Mutating a nanobody against a DUF4426 protein from Solimonas

A proline sits at the end of a glycine-rich strand in our target, a DUF4426 domain-containing protein from Solimonas. Its rigid ring marks the point where the strand gives way to a loop carrying acidic residues. This stretch and a second strand nearby frame the surface we will examine. The binder is a 115-residue nanobody, whose three variable loops are called CDR1, CDR2 and CDR3.

The target sequence, which may be one domain of the full protein, is: MPMAVRGPRLLAAGLLLALAAACGRAPPPPASGLEVEGGSLSFSAVQGQPAPPPPQTLVVRVDKDKAKRIGTGPAVGETADWFTARIDGEPPELKLVVSITRTTLPPGDYRAQLEVATGDAQENLLQTRPIELNYRVLFRP

The starting nanobody is: EVQLVESGGGLVQAGESLRLSCAASGSNYGINSMGWYRQPPGKQREGVAAITFYGKASYAESVKGRFAISKANAKNTVYLQMNSLRPEDTAVYYCKVEQYGWEYWGQGTQVTVSS

The two are predicted to dock like this:
């Protein structure tokens, strides 16, 4: 009877190379958990012009491990009715898109404040970042 | 954590009016819109009316001209004036608030319209 004892070859797990290490090069999350590039936007229109000024954007960065929700809206107590805003894109880098909704205001300088906000999975507000909006309405020439 | 309290529901006869209220309370909030949905018996919930923070109202076609939505900014309160009520308006009416684009719902108030 032949005795054939073969030692098991260790299967080299080396088929999975160190290529996975390169996948960890994503931009670092913001240290504060929520950052908005810039703190203000400025718009202008001639009173009554048929098209509103073009939308403007700011870059928003979030730490997706901390924030389960992100949103935007008028700051607490804001009553201005001449703008709207939305968040476009996916974490960790998104865009705040702000649009003027009225050109019919009397000529003058208008200010408003909106916020970008993050929330947790329990619907608690985590952080807000204010954005100042400036809107100049010019006289018709 | 917006908290919503609806009121103003009840039993009325066809052709009568009701006014619903919804007060939003809680910590700091930036409210984008407030509105009303209804769920008729045995049917899915449907939109009725909504109003944005800048005052733009929208309505379901079935209620245009009969219902009017309004808000009191200082109270964070939305109202639904329901005129010329019909039996098919019978439903549980729910307040909805969007804060930063996040949706919050009230517990509902029953409206019953008898013929």
């Amino acid at each position: 009877m032949p005795m054939a004892v073969r030692g098991p070859r260790l299967l080299a797990a080396g088929l999975l190379l160190a290529l996975a290490a390169a996948c960890g090069r994503a931009p670092p999350p913001p240290a504060s958990g929520l950052e908005v590039e810039g703190g203000s936007l400025s718009f202008s229109a001639v009173q009554g012009q048929p098209a509103p000024p073009p939308p403007q954007t700011l870059v928003v960065r979030v730490d997706k491990d901390k924030a389960k929700r992100i949103g935007t809206g008028p700051a607490v107590g804001e009553t201005a009715d001449w703008f709207t805003a939305r968040i476009d894109g996916e974490p960790p880098e998104l865009k705040l898109v702000v649009s003027i909704t009225r050109t019919t205001l009397p000529p003058g300088d208008y200010r408003a404040q909106l916020e970008v906000a993050t929330g947790d999975a329990q619907e608690n507000l985590l952080q807000t970042r204010p954005i100042e909006l400036n809107y100049r309405v010019l006289f018709r020439p | 954590e917006v908290q919503l309290v609806e009121s103003g529901g009840g039993l009325v006869q066809a052709g009568e009016s009701l006014r619903l209220s919804c007060a939003a309370s809680g910590s700091n909030y930036g409210i984008n819109s407030m509105g009303w949905y209804r769920q008729p018996p045995g049917k899915q919930r449907e939109g009725v009316a909504a109003i944005t923070f800048y005052g733009k109202a929208s309505y379901a076609e079935s209620v245009k001209g009969r219902f009017a939505i309004s808000k009191a900014n200082a109270k964070n309160t939305v109202y639904l004036q329901m005129n010329s009520l019909r039996p098919e308006d019978t439903a549980v009416y729910y307040c909805k608030v969007e804060q930063y684009g996040w949706e919050y719902w009230g517990q509902g108030t029953q409206v019953t319209v008898s013929s």

Residues are numbered sequentially along each chain, not by an antibody scheme. Nothing here was measured; every structure and outcome is a computer prediction. Each mutant is compared with the parent, meaning the best design up to that point, and all mutations are in the binder.

We begin with Asn32Thr, in CDR1. The starting design has no reliable placement on the target, so we cannot say what Asn32 touches. The mutant ranks lower. It is not reliably placed either, which leaves no contacts to explain the result.

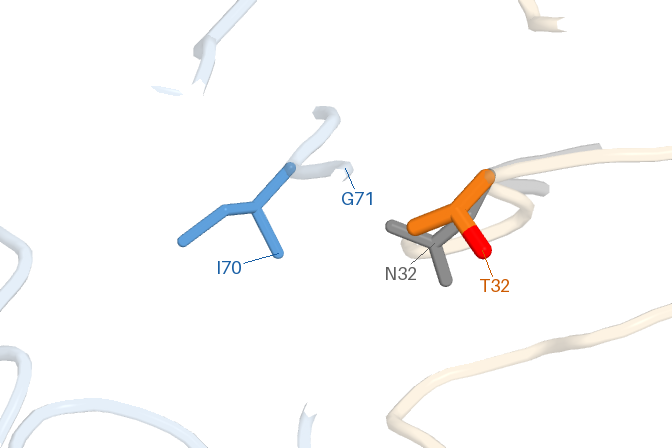
Asn32Thr near target Ile70 and Gly71, with the parent overlaid on the mutant's pose; old side chains are gray, new ones orange and target residues blue. Only one of the repeated predictions is pictured each time, with dashes for its possible hydrogen bonds; the text goes by what most predictions agree on, which may be fewer bonds.

Gly30Ala + Tyr100Phe adds a methyl group in CDR1 and removes a hydroxyl in CDR3, again at positions with no known partners. This pair is predicted to weaken binding. The pose stays uncertain, and we cannot tell which mutation is responsible.

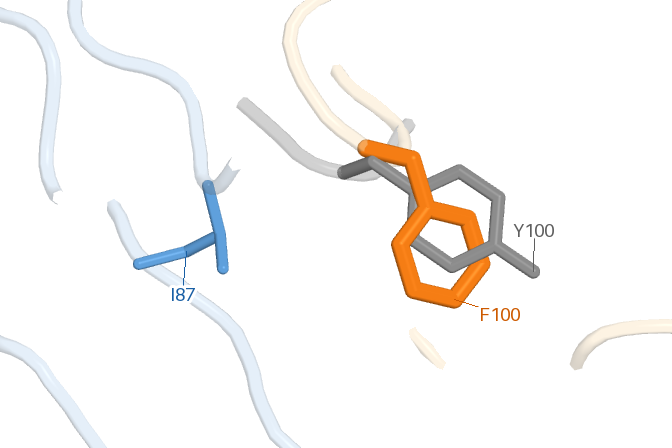
Tyr100Phe near target Ile87, with the parent overlaid on the mutant's pose.

Tyr54Ile + Gly101His trades a ring for a branched side chain in CDR2 and puts a ring into CDR3. Neither old residue has contacts we can trust. The modelled interaction gets weaker, and no convincing pose emerges to tell us why.

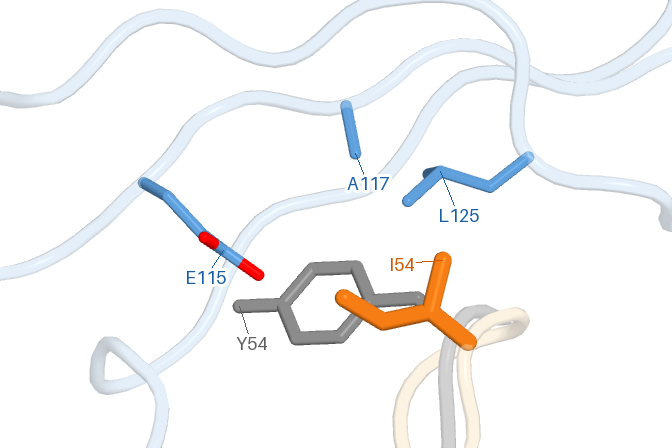
Tyr54Ile near target Glu115, Ala117 and Leu125, with the parent overlaid on the mutant's pose.

Gly101Arg changes that same unplaced glycine alone, giving it a long, positive side chain. It ranks worse and has no dependable pose. Glycine allows backbone shapes that other residues resist, so CDR3 may need that freedom.

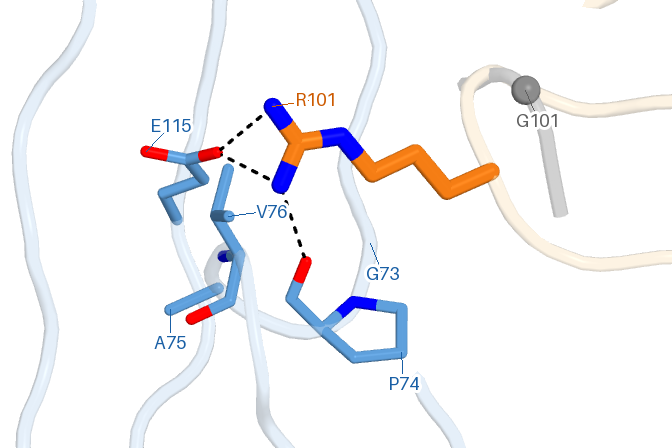
Gly101Arg near target Gly73 to Val76 and Glu115, with the parent overlaid on the mutant's pose.

Tyr29Ser + Tyr54Glu replaces two tyrosines, in CDR1 and CDR2, whose partners are likewise unknown. The pair is predicted to strengthen binding and becomes the parent. The nanobody now settles into a credible pose, in which Ser29 grazes target Val76 and Glu115, and Glu54 grazes target Asp81. Such light contacts hardly explain the gain. Perhaps removing a bulky ring lets the loops seat properly, but we cannot credit either mutation separately.

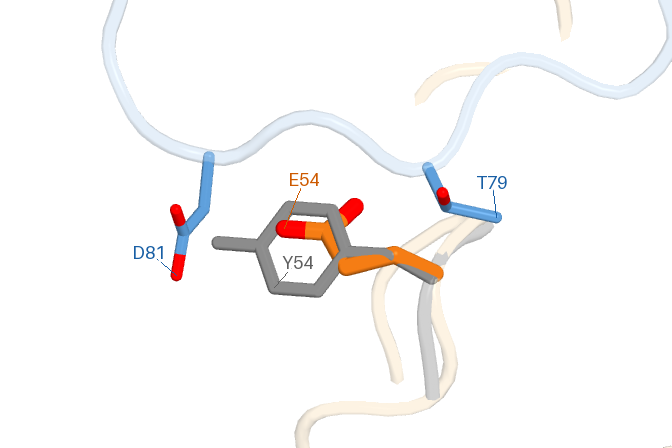
Tyr54Glu beside target Thr79 and Asp81, with the parent overlaid on the mutant's pose.

Trp102Tyr alters a CDR3 residue that lies against target Arg69, Ile70, Ala117 and Thr118. The mutant ranks lower, and the pose becomes uncertain again. Tryptophan's double ring spans two target strands here, and a single ring probably covers too little of them.

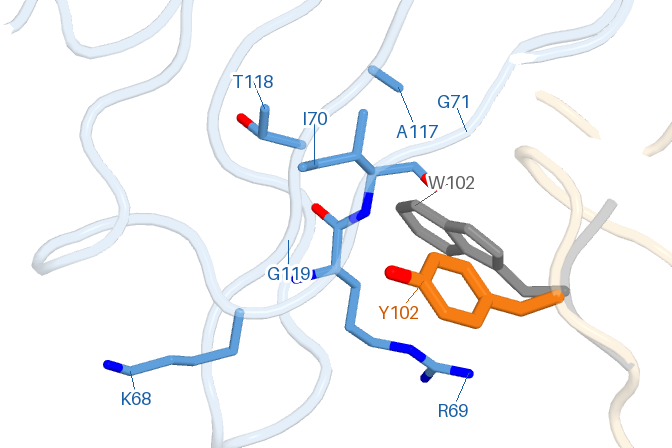
Trp102Tyr, overlaid on the parent's pose, with target Lys68 to Gly71 and Ala117 to Gly119.

In Asn32Gly + Phe53Lys, the old asparagine brushes target Thr72, Gly73 and Pro74, while the old phenylalanine, in CDR2, rests on Pro74 and Glu78. The combination is predicted to diminish binding, and it cannot be placed reliably. Aromatic rings stack well against proline, so losing one could matter, although the glycine may also loosen CDR1.

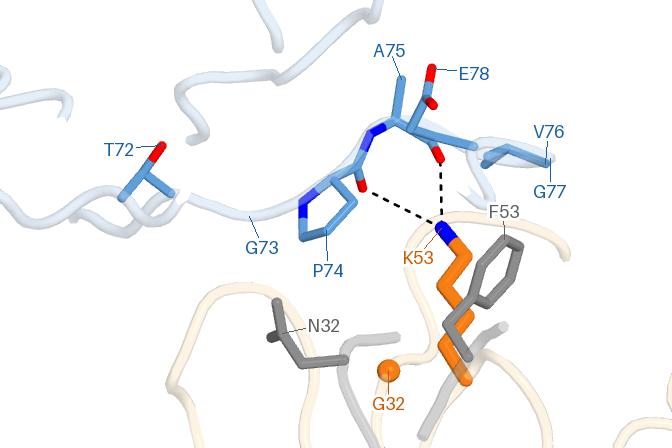
Asn32Gly + Phe53Lys beside the target stretch from Thr72 to Glu78.

Phe53Leu + Tyr100Arg changes that phenylalanine along with a well-connected tyrosine. Tyr100 lies across target Gly71, Thr72, Gly73, Ala117 and Leu125 and hydrogen-bonds to Glu115. The modelled interaction gets much weaker, with no trustworthy pose left. Glycines leave a strand's surface open to a flat ring, and a flexible arginine is probably a poor substitute even with an acid nearby. The leucine may share the blame.

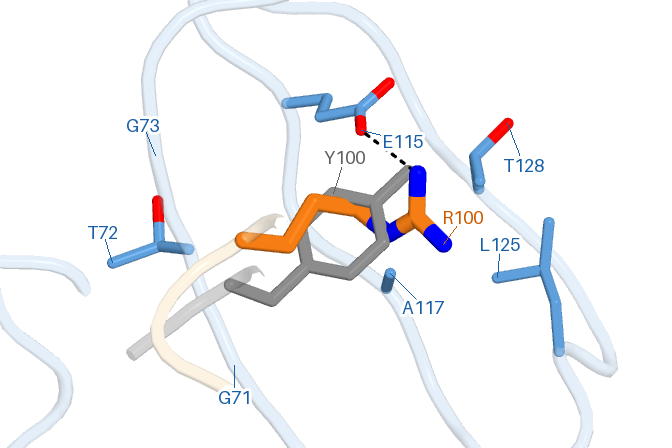
Tyr100Arg among target Gly71 to Gly73, Glu115, Ala117, Leu125 and Thr128.

Trp102Met puts a flexible, nonpolar chain in place of the ring covering target Arg69, Ile70, Ala117 and Thr118. It ranks far worse and loses the defined pose. Hydrophobic character alone seems insufficient for this patch.

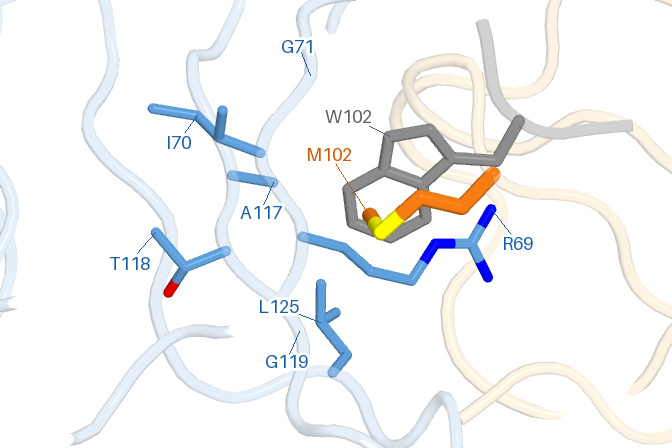
Trp102Met with target Arg69 to Gly71, Ala117 to Gly119 and Leu125.

Phe53His swaps the ring on target Pro74 and Glu78 for a smaller, polar one. The mutation is predicted to boost binding, and we carry it forward. His53 keeps the contact with Pro74, leans on Thr79 and hydrogen-bonds to the backbone of Ala80. The likely advantage is that histidine offers a flat face to the proline while also pairing with an exposed backbone group, which phenylalanine cannot do.

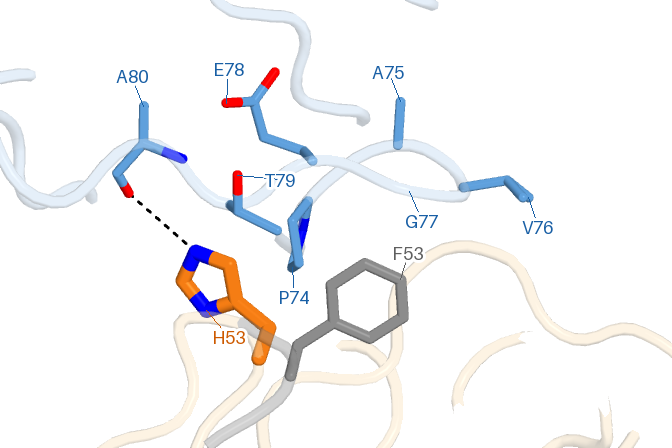
Phe53His against the target stretch from Pro74 to Ala80.

Asn32Gln lengthens the amide side chain that lightly touches target Thr72, Gly73 and Pro74. The ranking is essentially unchanged, so the parent keeps Asn32. Gln32 hydrogen-bonds to the backbone of Thr72 and lies against Gly73, but binder Tyr100 loses its own backbone hydrogen bond to Thr72. The gain and the loss plausibly cancel, a reminder to look beyond the mutated residue.

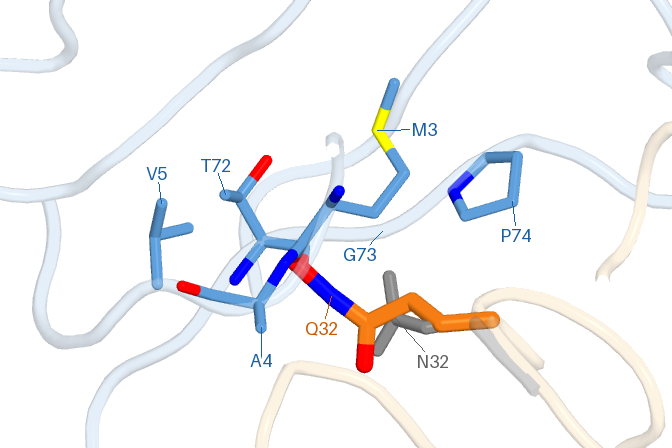
Asn32Gln with target Thr72 to Pro74 and Met3 to Val5.

Trp102Phe replaces the tryptophan, which in this parent covers target Gly71 as well as Arg69, Ile70, Ala117 and Thr118. Binding is predicted to weaken sharply, and the placement is no longer reliable. Tyrosine, methionine and phenylalanine are all smaller than tryptophan, which suggests that the breadth of the double ring is what counts.

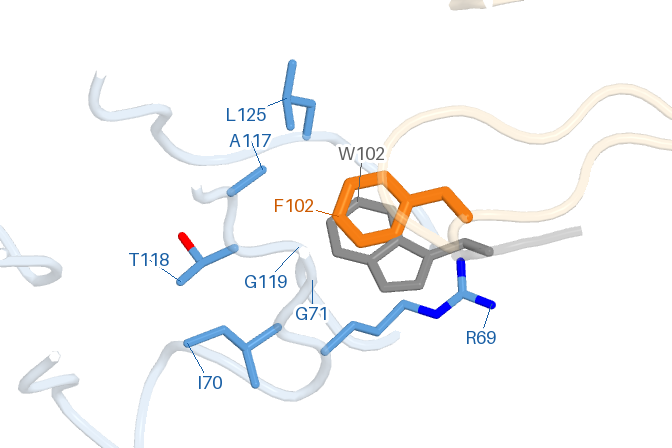
Trp102Phe, overlaid on the parent's pose, with target Arg69 to Gly71, Ala117 to Gly119 and Leu125.

Glu54Tyr returns the starting residue to a position where glutamate now rests against target Thr79 and Asp81. The modelled interaction gets stronger, and this mutant becomes the parent. Tyr54 keeps those neighbours and adds Ala80. It probably helps by covering more of the loop and removing a negative charge from beside Asp81. In hindsight, the gain from Tyr29Ser + Tyr54Glu may have come from the serine, although position 53 has changed since then.

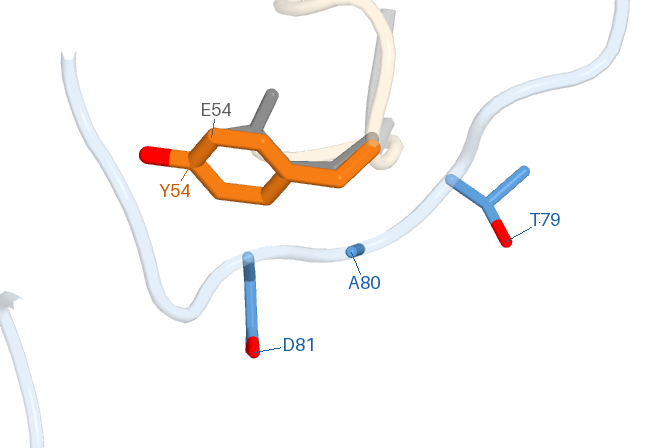
Glu54Tyr against target Thr79, Ala80 and Asp81.

Tyr54Arg sets a positive charge where the ring meets target Thr79, Ala80 and Asp81. The mutant ranks lower. Arg54 does form a salt bridge with Asp81 and still touches Thr79, but it gives up Ala80 and approaches the like charge of target Arg102. A hydrogen bond that the parent's Asn32 makes to the Thr72 backbone also disappears. With both an acid and a base nearby, this spot appears to suit a neutral ring better than either charge.

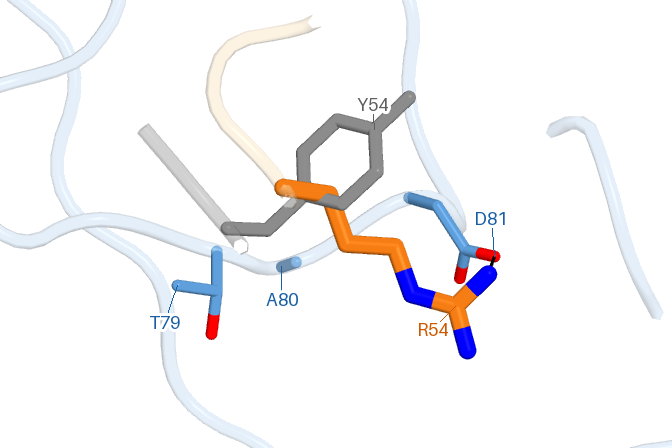
Tyr54Arg beside target Thr79, Ala80 and Asp81.

Gly101Val adds a branched side chain to a CDR3 residue that only skims target Thr72. It is predicted to diminish binding. Val101 makes faint contact with Ile70, Gly71 and Thr72, while binder Tyr100 comes away from Gly73. As may be true of histidine and arginine here, the added side chain probably disturbs the loop that positions Tyr100 and Trp102.

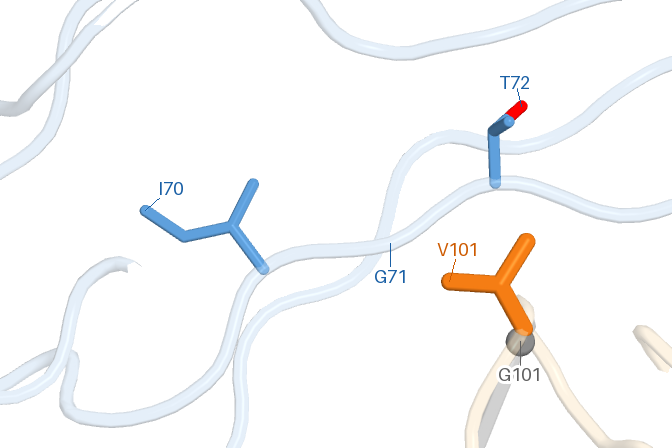
Gly101Val beside target Ile70, Gly71 and Thr72.

The best design overall is the Glu54Tyr mutant: EVQLVESGGGLVQAGESLRLSCAASGSNSGINSMGWYRQPPGKQREGVAAITHYGKASYAESVKGRFAISKANAKNTVYLQMNSLRPEDTAVYYCKVEQYGWEYWGQGTQVTVSS

It differs from the start only by Tyr29Ser + Phe53His, yet it ranks far higher and its interface is predicted with confidence. In this model, Ser29 hydrogen-bonds to target Glu115, Gly30 makes a backbone hydrogen bond with Pro74, and Asn32 bonds to the backbone of Thr72. One possible liability is that the binder's Glu1 lies near the like charge of target Glu123.

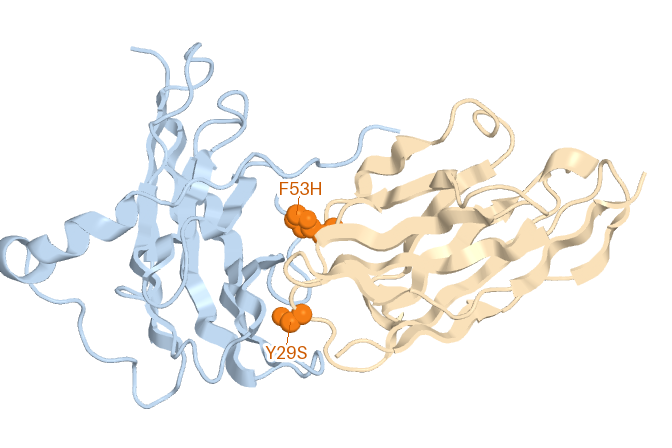
The whole final complex, with the target pale blue, the binder pale orange and the side chains that differ from the start as orange spheres.

What, then, does this target want? The predictions favor two aromatic CDR3 residues on its strands: Trp102, broad enough to reach from target Arg69 and Ile70 to Ala117, Thr118 and Leu125, and Tyr100, lying over Gly71 to Gly73 and bonding to Glu115. The evidence for the tyrosine is less direct, since it was only changed in pairs. Between them, a glycine at 101 is preferred. In CDR2 the predictions favor a polar ring at 53, to meet target Pro74 and the Ala80 backbone, and a neutral aromatic at 54, to cover Thr79 to Asp81. In CDR1 they favor an amide at 32 and, probably, a small polar residue at 29. They argue against shrinking the tryptophan, adding a side chain at 101, placing a charge at 54, or gaining one contact at the cost of the hydrogen bonds to the target's Thr72 backbone.